Fitting a minibinder to a strand edge and loop of a UspA domain

An exposed strand edge asks for backbone hydrogen bonds, nonpolar side chains ask to be covered, and nearby charges need either water or a partner. The site on this UspA domain-containing protein from Actinomycetota posed all three problems at once. All structures and binding outcomes described here came from computation, and none was measured.

Target sequence: MKTIVLAYDESPEAGRALEKTVELAKVLSATVVVTSVAPVMHFAGRGIGPYDPADPPGRHRELAHDAVAILTEQGIVAKAVTALGEPGHTIVELADQEKAEMIVLGMSHHPHLSRIFGSVSEDVAHHAHCDVLLVH

Starting binder, 87 residues: MSDDYDDDEFRISREALREIFEAIAEAGDNSARFIRRIVRALADNGFDERVLRQMQELVDEDGEGPDAKELFERFLRAFREELRRRR

Predicted complex (target, then binder):
């Protein structure tokens, strides 16, 4: 059975990625794994937890559930996977574990100068072992 | 309404697990306190016994050395205790 991994967040591009995933899952008779990844932070000596307090895993759980609800309302078999890790690498690792045929994600919109490198979409595109659809 | 909260899947990547254990090792004498803080943070965010099994599998698969296994055992005990307190 075909599996699509949808990497999801609150951005407008992620909303369009979700809409595209609905279309593709119907055409391909695919199941969907929705993931939202909370970034892990290196925190030796700083007292910060294993994640960014401004971007906690609980928020990502809510995001993944929201997308799954939309997908299941459309009759698509879907599950949520909330993850902690480096977002791009974690998405690729999950897709490998799920033997996904495709990863769908929106084009990242990070603050320009502080995070241009290492954007999630760039990491996924360079490291994925399956097809990647970047939705603008 | 949603009955599948217990079916939610949480995962920690191999890189994140490695970073957590590196941070615990760097904590030295403060490692016990640091372990408890990490464990509480994860439990607060819905990470549960399923994540413990994932962590064990990742450690076994990577073939980490004896030092990493000892840190994992300390972490696992603390996580299990924390989850027990929350029931």
């Amino acid at each position: 059975m075909k599996t699509i991994v949808l990497a999801y967040d609150e951005s407008p591009e992620a909303g369009r990625a979700l809409e595209k995933t609905v279309e593709l899952a119907k055409v391909l008779s695919a199941t969907v794994v929705v993931t939202s990844v909370a970034p892990v932070m290196h925190f030796a000596g700083r007292g910060i937890g294993p994640y960014d307090p401004a971007d906690p895993p609980g928020r990502h759980r809510e995001l993944a559930h929201d997308a799954v609800a939309i997908l299941t309302e459309q009759g698509i078999v879907a599950k949520a996977v909330t993850a902690l890790g480096e977002p791009g690498h974690t998405i690729v690792e999950l897709a490998d574990q799920e033997k996904a045929e495709m990863i769908v994600l929106g084009m990242s919109h990070h603050p320009h100068l502080s995070r241009i490198f290492g954007s999630v979409s760039e990491d996924v595109a360079h490291h994925a072992h399956c097809d990647v659809l970047l939705v603008h | 309404m949603s009955d599948d909260y217990d079916d939610d899947e949480f995962r920690i990547s191999r890189e994140a697990l490695r970073e957590i254990f590196e941070a615990i090792a760097e904590a030295g004498d403060n490692s016990a306190r640091f372990i408890r803080r990490i464990v509480r943070a994860l439990a607060d965010n819905g990470f549960d016994e399923r994540v413990l099994r994932q962590m064990q599998e990742l450690v076994d698969e990577d073939g980490e050395g004896p030092d990493a296994k000892e840190l994992f055992e300390r972490f696992l005990r603390a996580f299990r205790e924390e989850l027990r307190r929350r029931r």

Initially, the binder's short strand paired with the target's backbone at A80, T82 and L84, while its first two helices met the target loop bearing V40, F43, P50 and Y51. A script made each variant from the template, meaning the best design so far. Swaps always refer to binder residues.

1. D8->E with I38->Q left predicted binding about the same. E8 kept the aspartate's salt bridge to target R61 and hydrogen bond to H65. In the second helix, I38 had rested against target F43 and P50, whereas Q38 touched G49 and hydrogen-bonded to the G47 backbone. Polar gains may have offset nonpolar losses, and neither swap was kept.

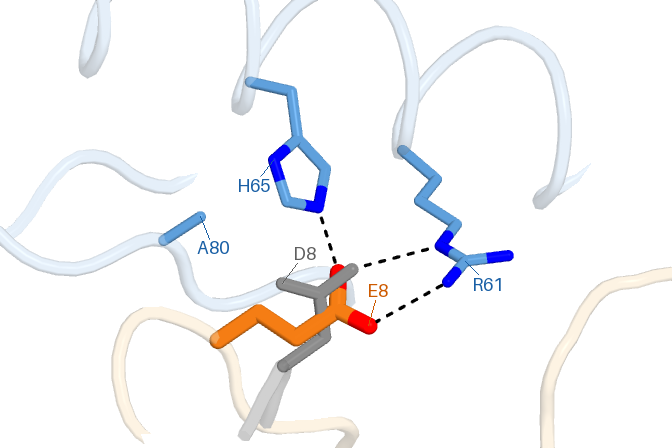
D8->E near target R61, H65 and A80, with the old side chain gray, the new one orange and target residues blue. Throughout, dashed lines are the polar contacts of just the one model drawn; some don't hold up in repeat predictions, and the text doesn't count them.

2. R11->F, in the binder's strand, gave a better predicted binder and became the template. Arginine had touched target V81 and L94 and bonded to Q97 and E98, but sat near the positive K79. Phenylalanine preserved the backbone pairing with target T82 and L84 and settled against A83, T90, E93, L94 and Q97. The ring probably filled the space between the target's strand and helix better than a flexible, charged chain.

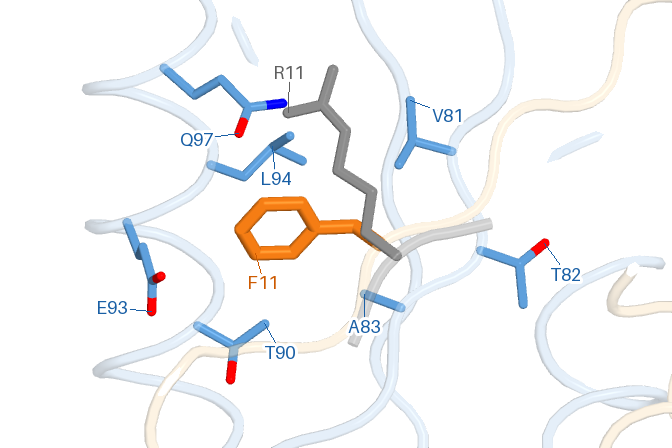
R11->F among target A83, T90, E93, L94 and Q97.

3. L42->R produced a far poorer predicted binder and was discarded. This second-helix leucine had only grazed target P50 and L84, yet with arginine the binder could not be placed reliably. A bulky charge in nonpolar surroundings may have disturbed the interface or the binder's own packing.

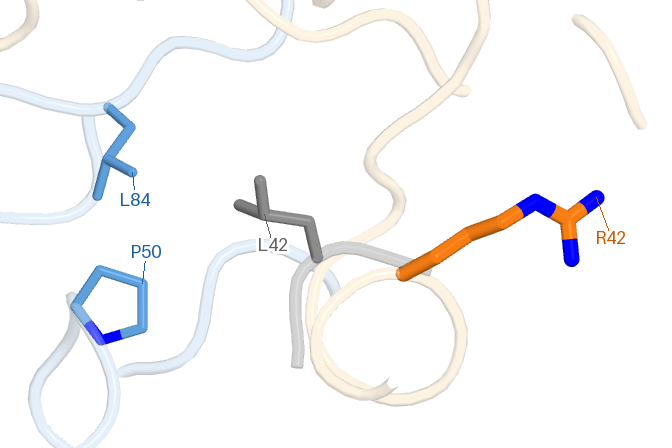
L42->R beside target P50 and L84, with the variant laid onto the earlier design's pose.

4. With N45->Q, at the end of the second helix, the design was a better predicted binder, and the swap was kept. Both amides hydrogen-bonded to target Y51 and the G58 backbone and lay against Y51 and P57. Nearby, binder A41 gained a backbone hydrogen bond to target Y51, and binder L42 closed onto P50. The extra methylene perhaps let the helix seat more comfortably.

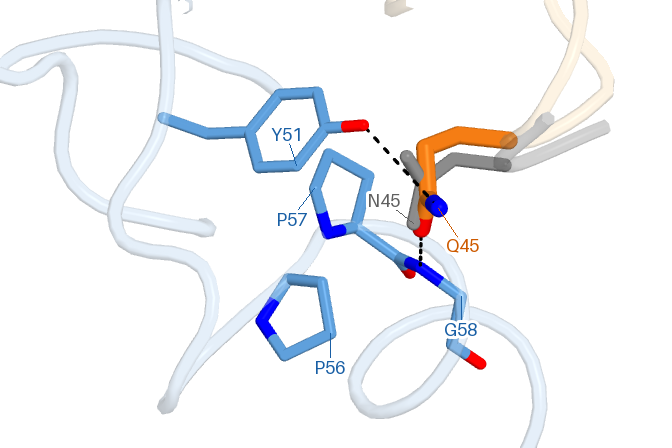
N45->Q with target Y51, P56, P57 and G58.

5. E15->D, E19->T and A23->D, all in the first helix, together made a better predicted binder and were carried forward. Position 15, previously without a stable contact, reached the backbone of target E86, though near the like-charged E93. T19 replaced an acid close to target E86 with packing against V40 and H42. Where alanine had simply touched target F43, D23 also hydrogen-bonded to H42 and the F43 backbone. Binder S13 gained a hydrogen bond to target T90 as well. No single swap could be given the credit.

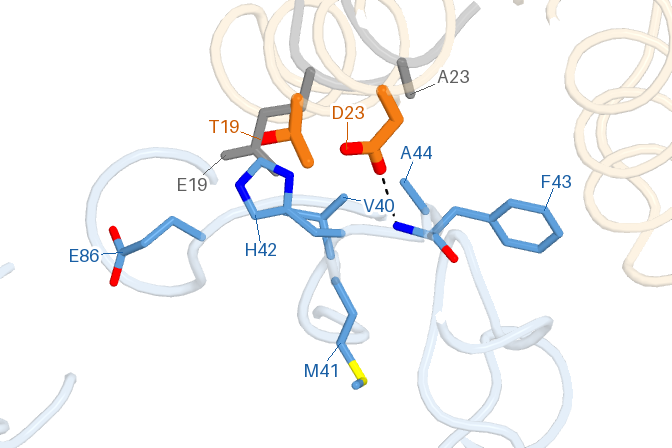
E19->T and A23->D near target V40, H42, F43 and E86.

6. S13->T, between the binder's strand and first helix, was a poorer predicted binder, so serine stayed. Serine had made a backbone hydrogen bond with target L84 and another bond to T90. Threonine lost both and merely leaned on T90 and E93, while binder R14 and A16 lost their contacts with target E93 and L84, respectively. The added methyl group plausibly displaced this closely fitted junction.

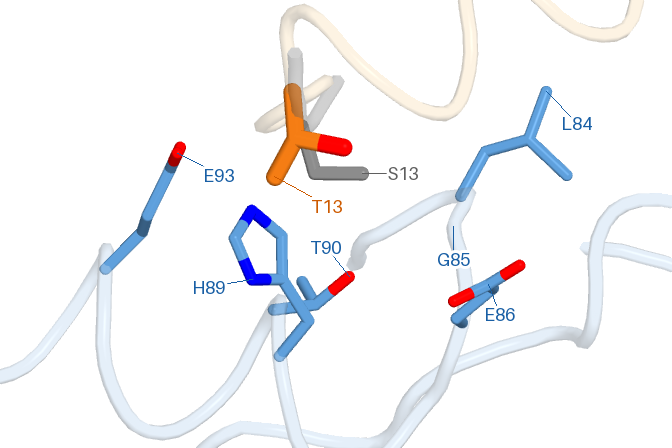
S13->T near target L84, T90 and E93.

7. Combining L42->P and F47->I yielded a far poorer predicted binder, which was dropped. L42 had covered target P50, and the loop residue F47 had covered P57 and L84. Neither replacement held a lasting contact, and binder A41 lost target Y51. Proline may have distorted the helix and isoleucine may have lacked the ring's reach, but their effects were not separated.

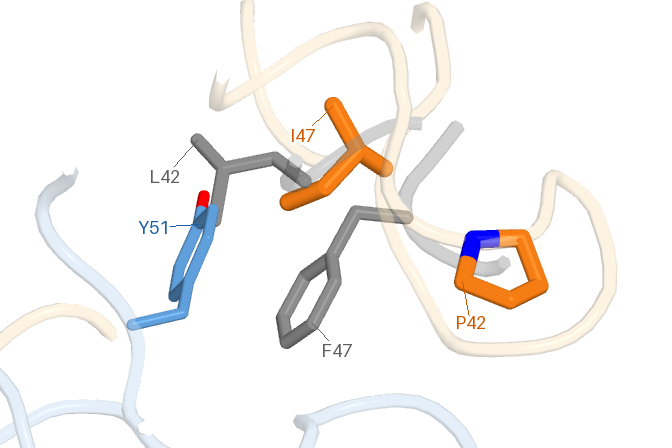
L42->P and F47->I near target Y51, with the old binder laid onto the new pose.

8. The variant carrying E9->F, S13->T and F34->V was a poorer predicted binder and was set aside. In the strand, F9 lost glutamate's salt bridge to target K79 and its backbone pairing with A80. In the second helix, V34 retained target F43 but not A44. T13 repeated the losses of variant 6, so it might have been enough to explain the decline.

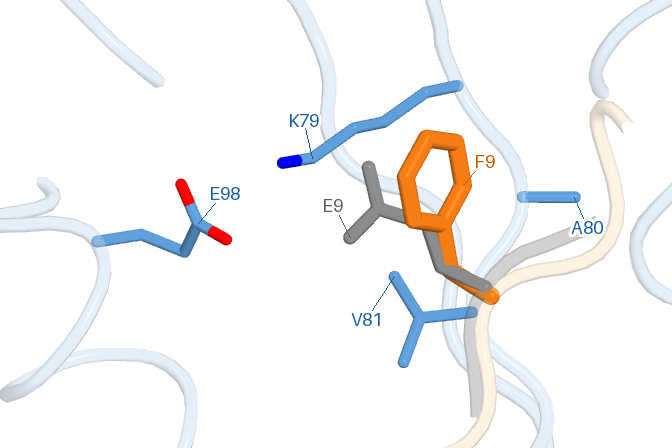
E9->F beside target K79, A80, V81 and E98.

9. E9->Q made no appreciable difference to predicted binding, and the template stood. Glutamine kept the backbone pairing with target A80 and T82 and the packing against K79 and V81. Removing the charge cost the salt bridge to target K79 but also relieved a likely repulsion from E98, and these may have cancelled.

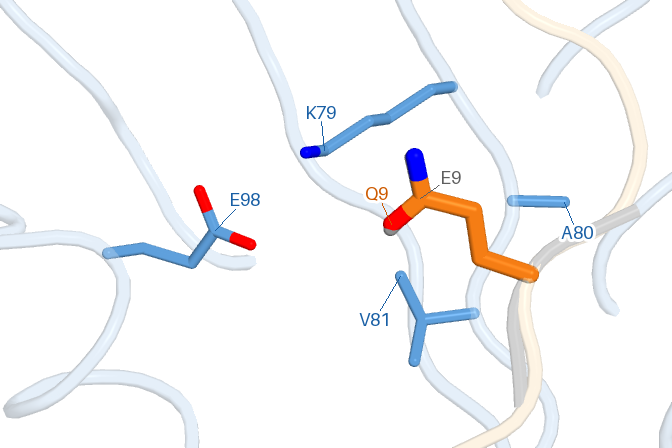
E9->Q beside target K79, A80, V81 and E98.

10. R37->L plus Q45->R, both in the second helix, resulted in a far poorer predicted binder, and neither was retained. L37 gave up the arginine's contact with target F43. R45 still met target P57 and the G58 backbone but no longer Y51, and binder I20 came off target P50. A looser hold on the loop was a plausible cause, though either swap could have been responsible.

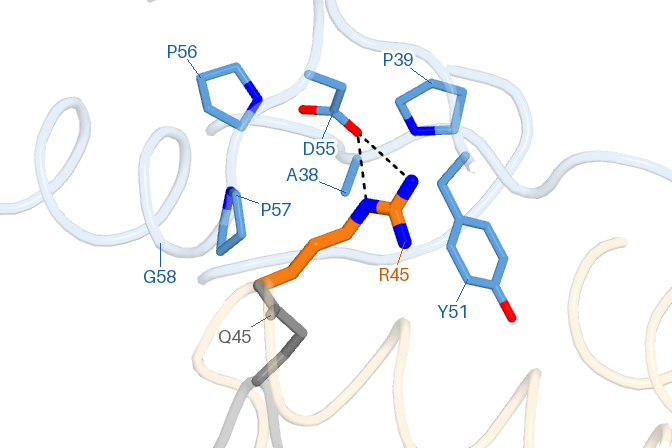
Q45->R near target Y51, D55, P57 and G58.

11. After D7->T, the design was an essentially equivalent predicted binder, and the template was unchanged. This loop position just before the strand had no consistent partner, and threonine only brushed target A80, so there was apparently little to gain or lose.

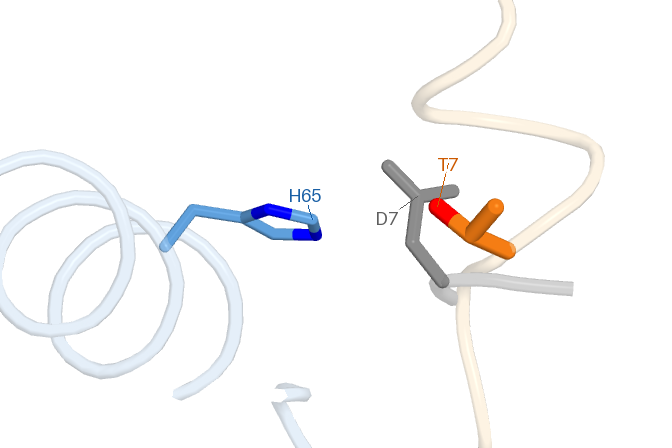
D7->T with target H65.

12. Pairing E9->Q with F72->H gave a better predicted binder, which became the template. Q9 replaced the salt bridge to target K79 with a hydrogen bond and shed the like-charge approach to E98. It kept the backbone pairing with T82 but lost A80 and V81. Position 72, in the fourth helix, had no persistent target contact before or after. Since E9->Q alone had been neutral, H72 or the combination presumably mattered, but the contacts did not explain how.

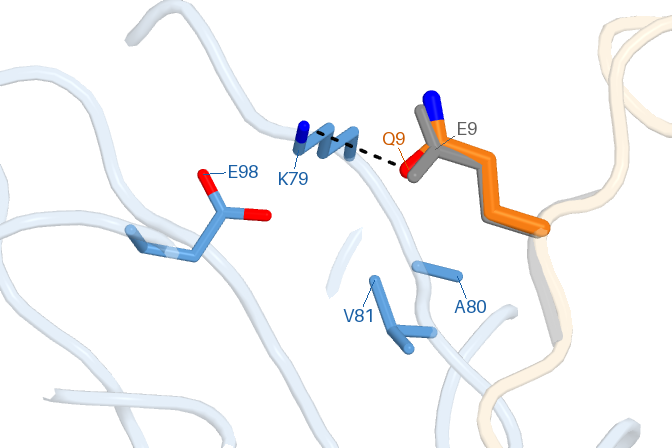
E9->Q with target K79, A80, V81 and E98.

13. D8->E, now alone, was neither a better nor a poorer predicted binder to any clear degree, and was not adopted. The longer acid kept the salt bridge to target R61 and exchanged the hydrogen bond to H65 for contact with A80. Either length seemed able to serve that arginine.

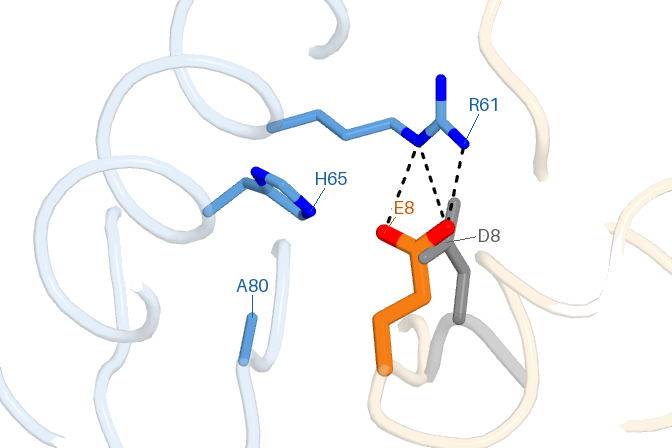
D8->E beside target R61, H65 and A80.

14. With L58->R in the third helix, predicted binding stayed roughly level, and leucine remained. Leucine had made no regular contact, whereas arginine formed a salt bridge with target E93, as did binder R14. Ion pairs often barely repay the cost of shedding water, which may be why these brought no benefit.

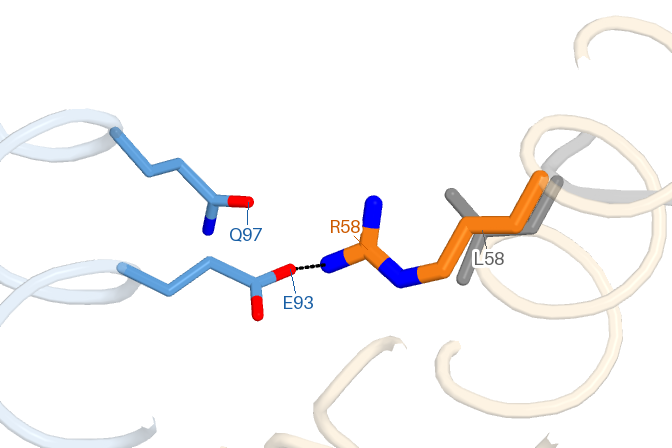
L58->R near target E93 and Q97.

15. I20->V, D23->E and I38->T together made a poorer predicted binder and were rejected. The shorter V20 scarcely reached target P50, which isoleucine had covered. E23 still touched target H42 but lost the hydrogen bonds to it and to the F43 backbone. T38 held target P50 but lost F43. Each swap thinned the contact with the loop, and their separate costs were unknown.

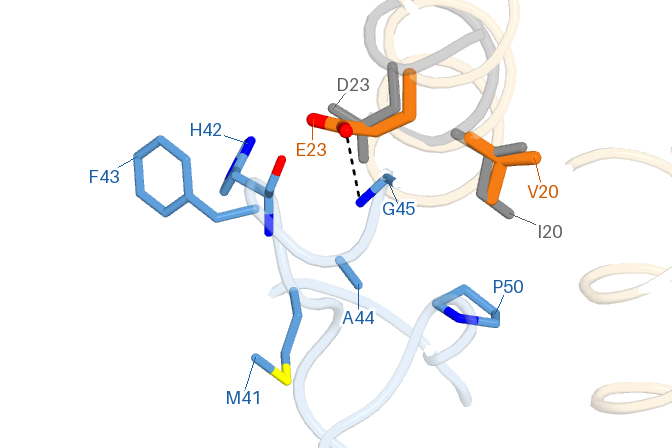
D23->E and I20->V near target H42, F43 and P50.

16. D8->E with S13->L was a far poorer predicted binder and was not kept. D8 had engaged target R61 and H65, and S13 had bonded to L84 and T90, but the variant had no trustworthy bound arrangement to compare. Because D8->E alone was tolerated on this template, leucine was the likelier cause, consistent with the crowding inferred for threonine.

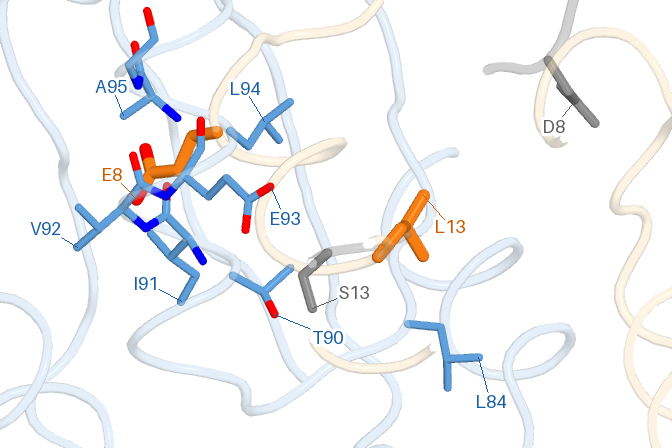
S13->L and D8->E laid onto the earlier design's pose, with target L84, T90, E93 and L94.

The best design was variant 12, carrying E9->Q, R11->F, E15->D, E19->T, A23->D, N45->Q and F72->H. It was a far better predicted binder than the start, and its interface was modelled with confidence.

Final sequence: MSDDYDDDQFFISRDALRTIFEDIAEAGDNSARFIRRIVRALADQGFDERVLRQMQELVDEDGEGPDAKELHERFLRAFREELRRRR

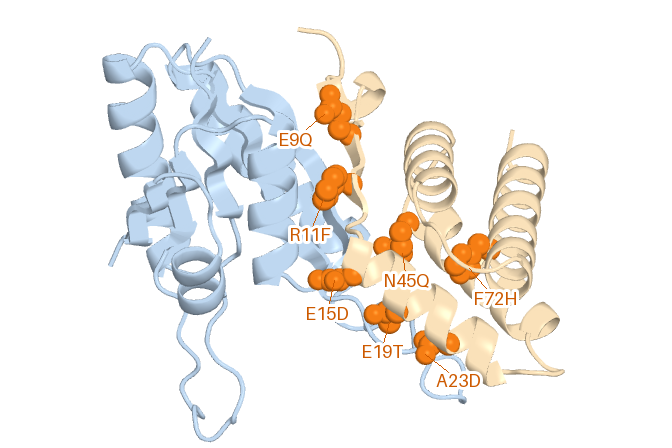
The final complex, with the target pale blue, the binder pale orange and side chains that differ from the start as orange spheres.

Along the target's strand edge, the predictions favored a binder strand paired with target T82 and L84, an aromatic ring at binder position 11 against the adjoining target helix, and a small serine at 13. Either acid at binder position 8 suited target R61, while position 9 did not need a charge.

At the target's loop, they favored nonpolar cover of F43, P50 and P57 by binder I20, F34, I38, L42 and F47, with glutamine at 45 to meet target Y51 and G58. The short polar binder residues D15, T19 and D23 were favored as a set, ending up against target H89, V40, H42 and F43. The changes to avoid, by these predictions, were larger side chains at binder position 13, arginine at 42, and combinations that put proline in the second helix or stripped contacts from the loop. Extra salt bridges to target E93 offered no predicted gain.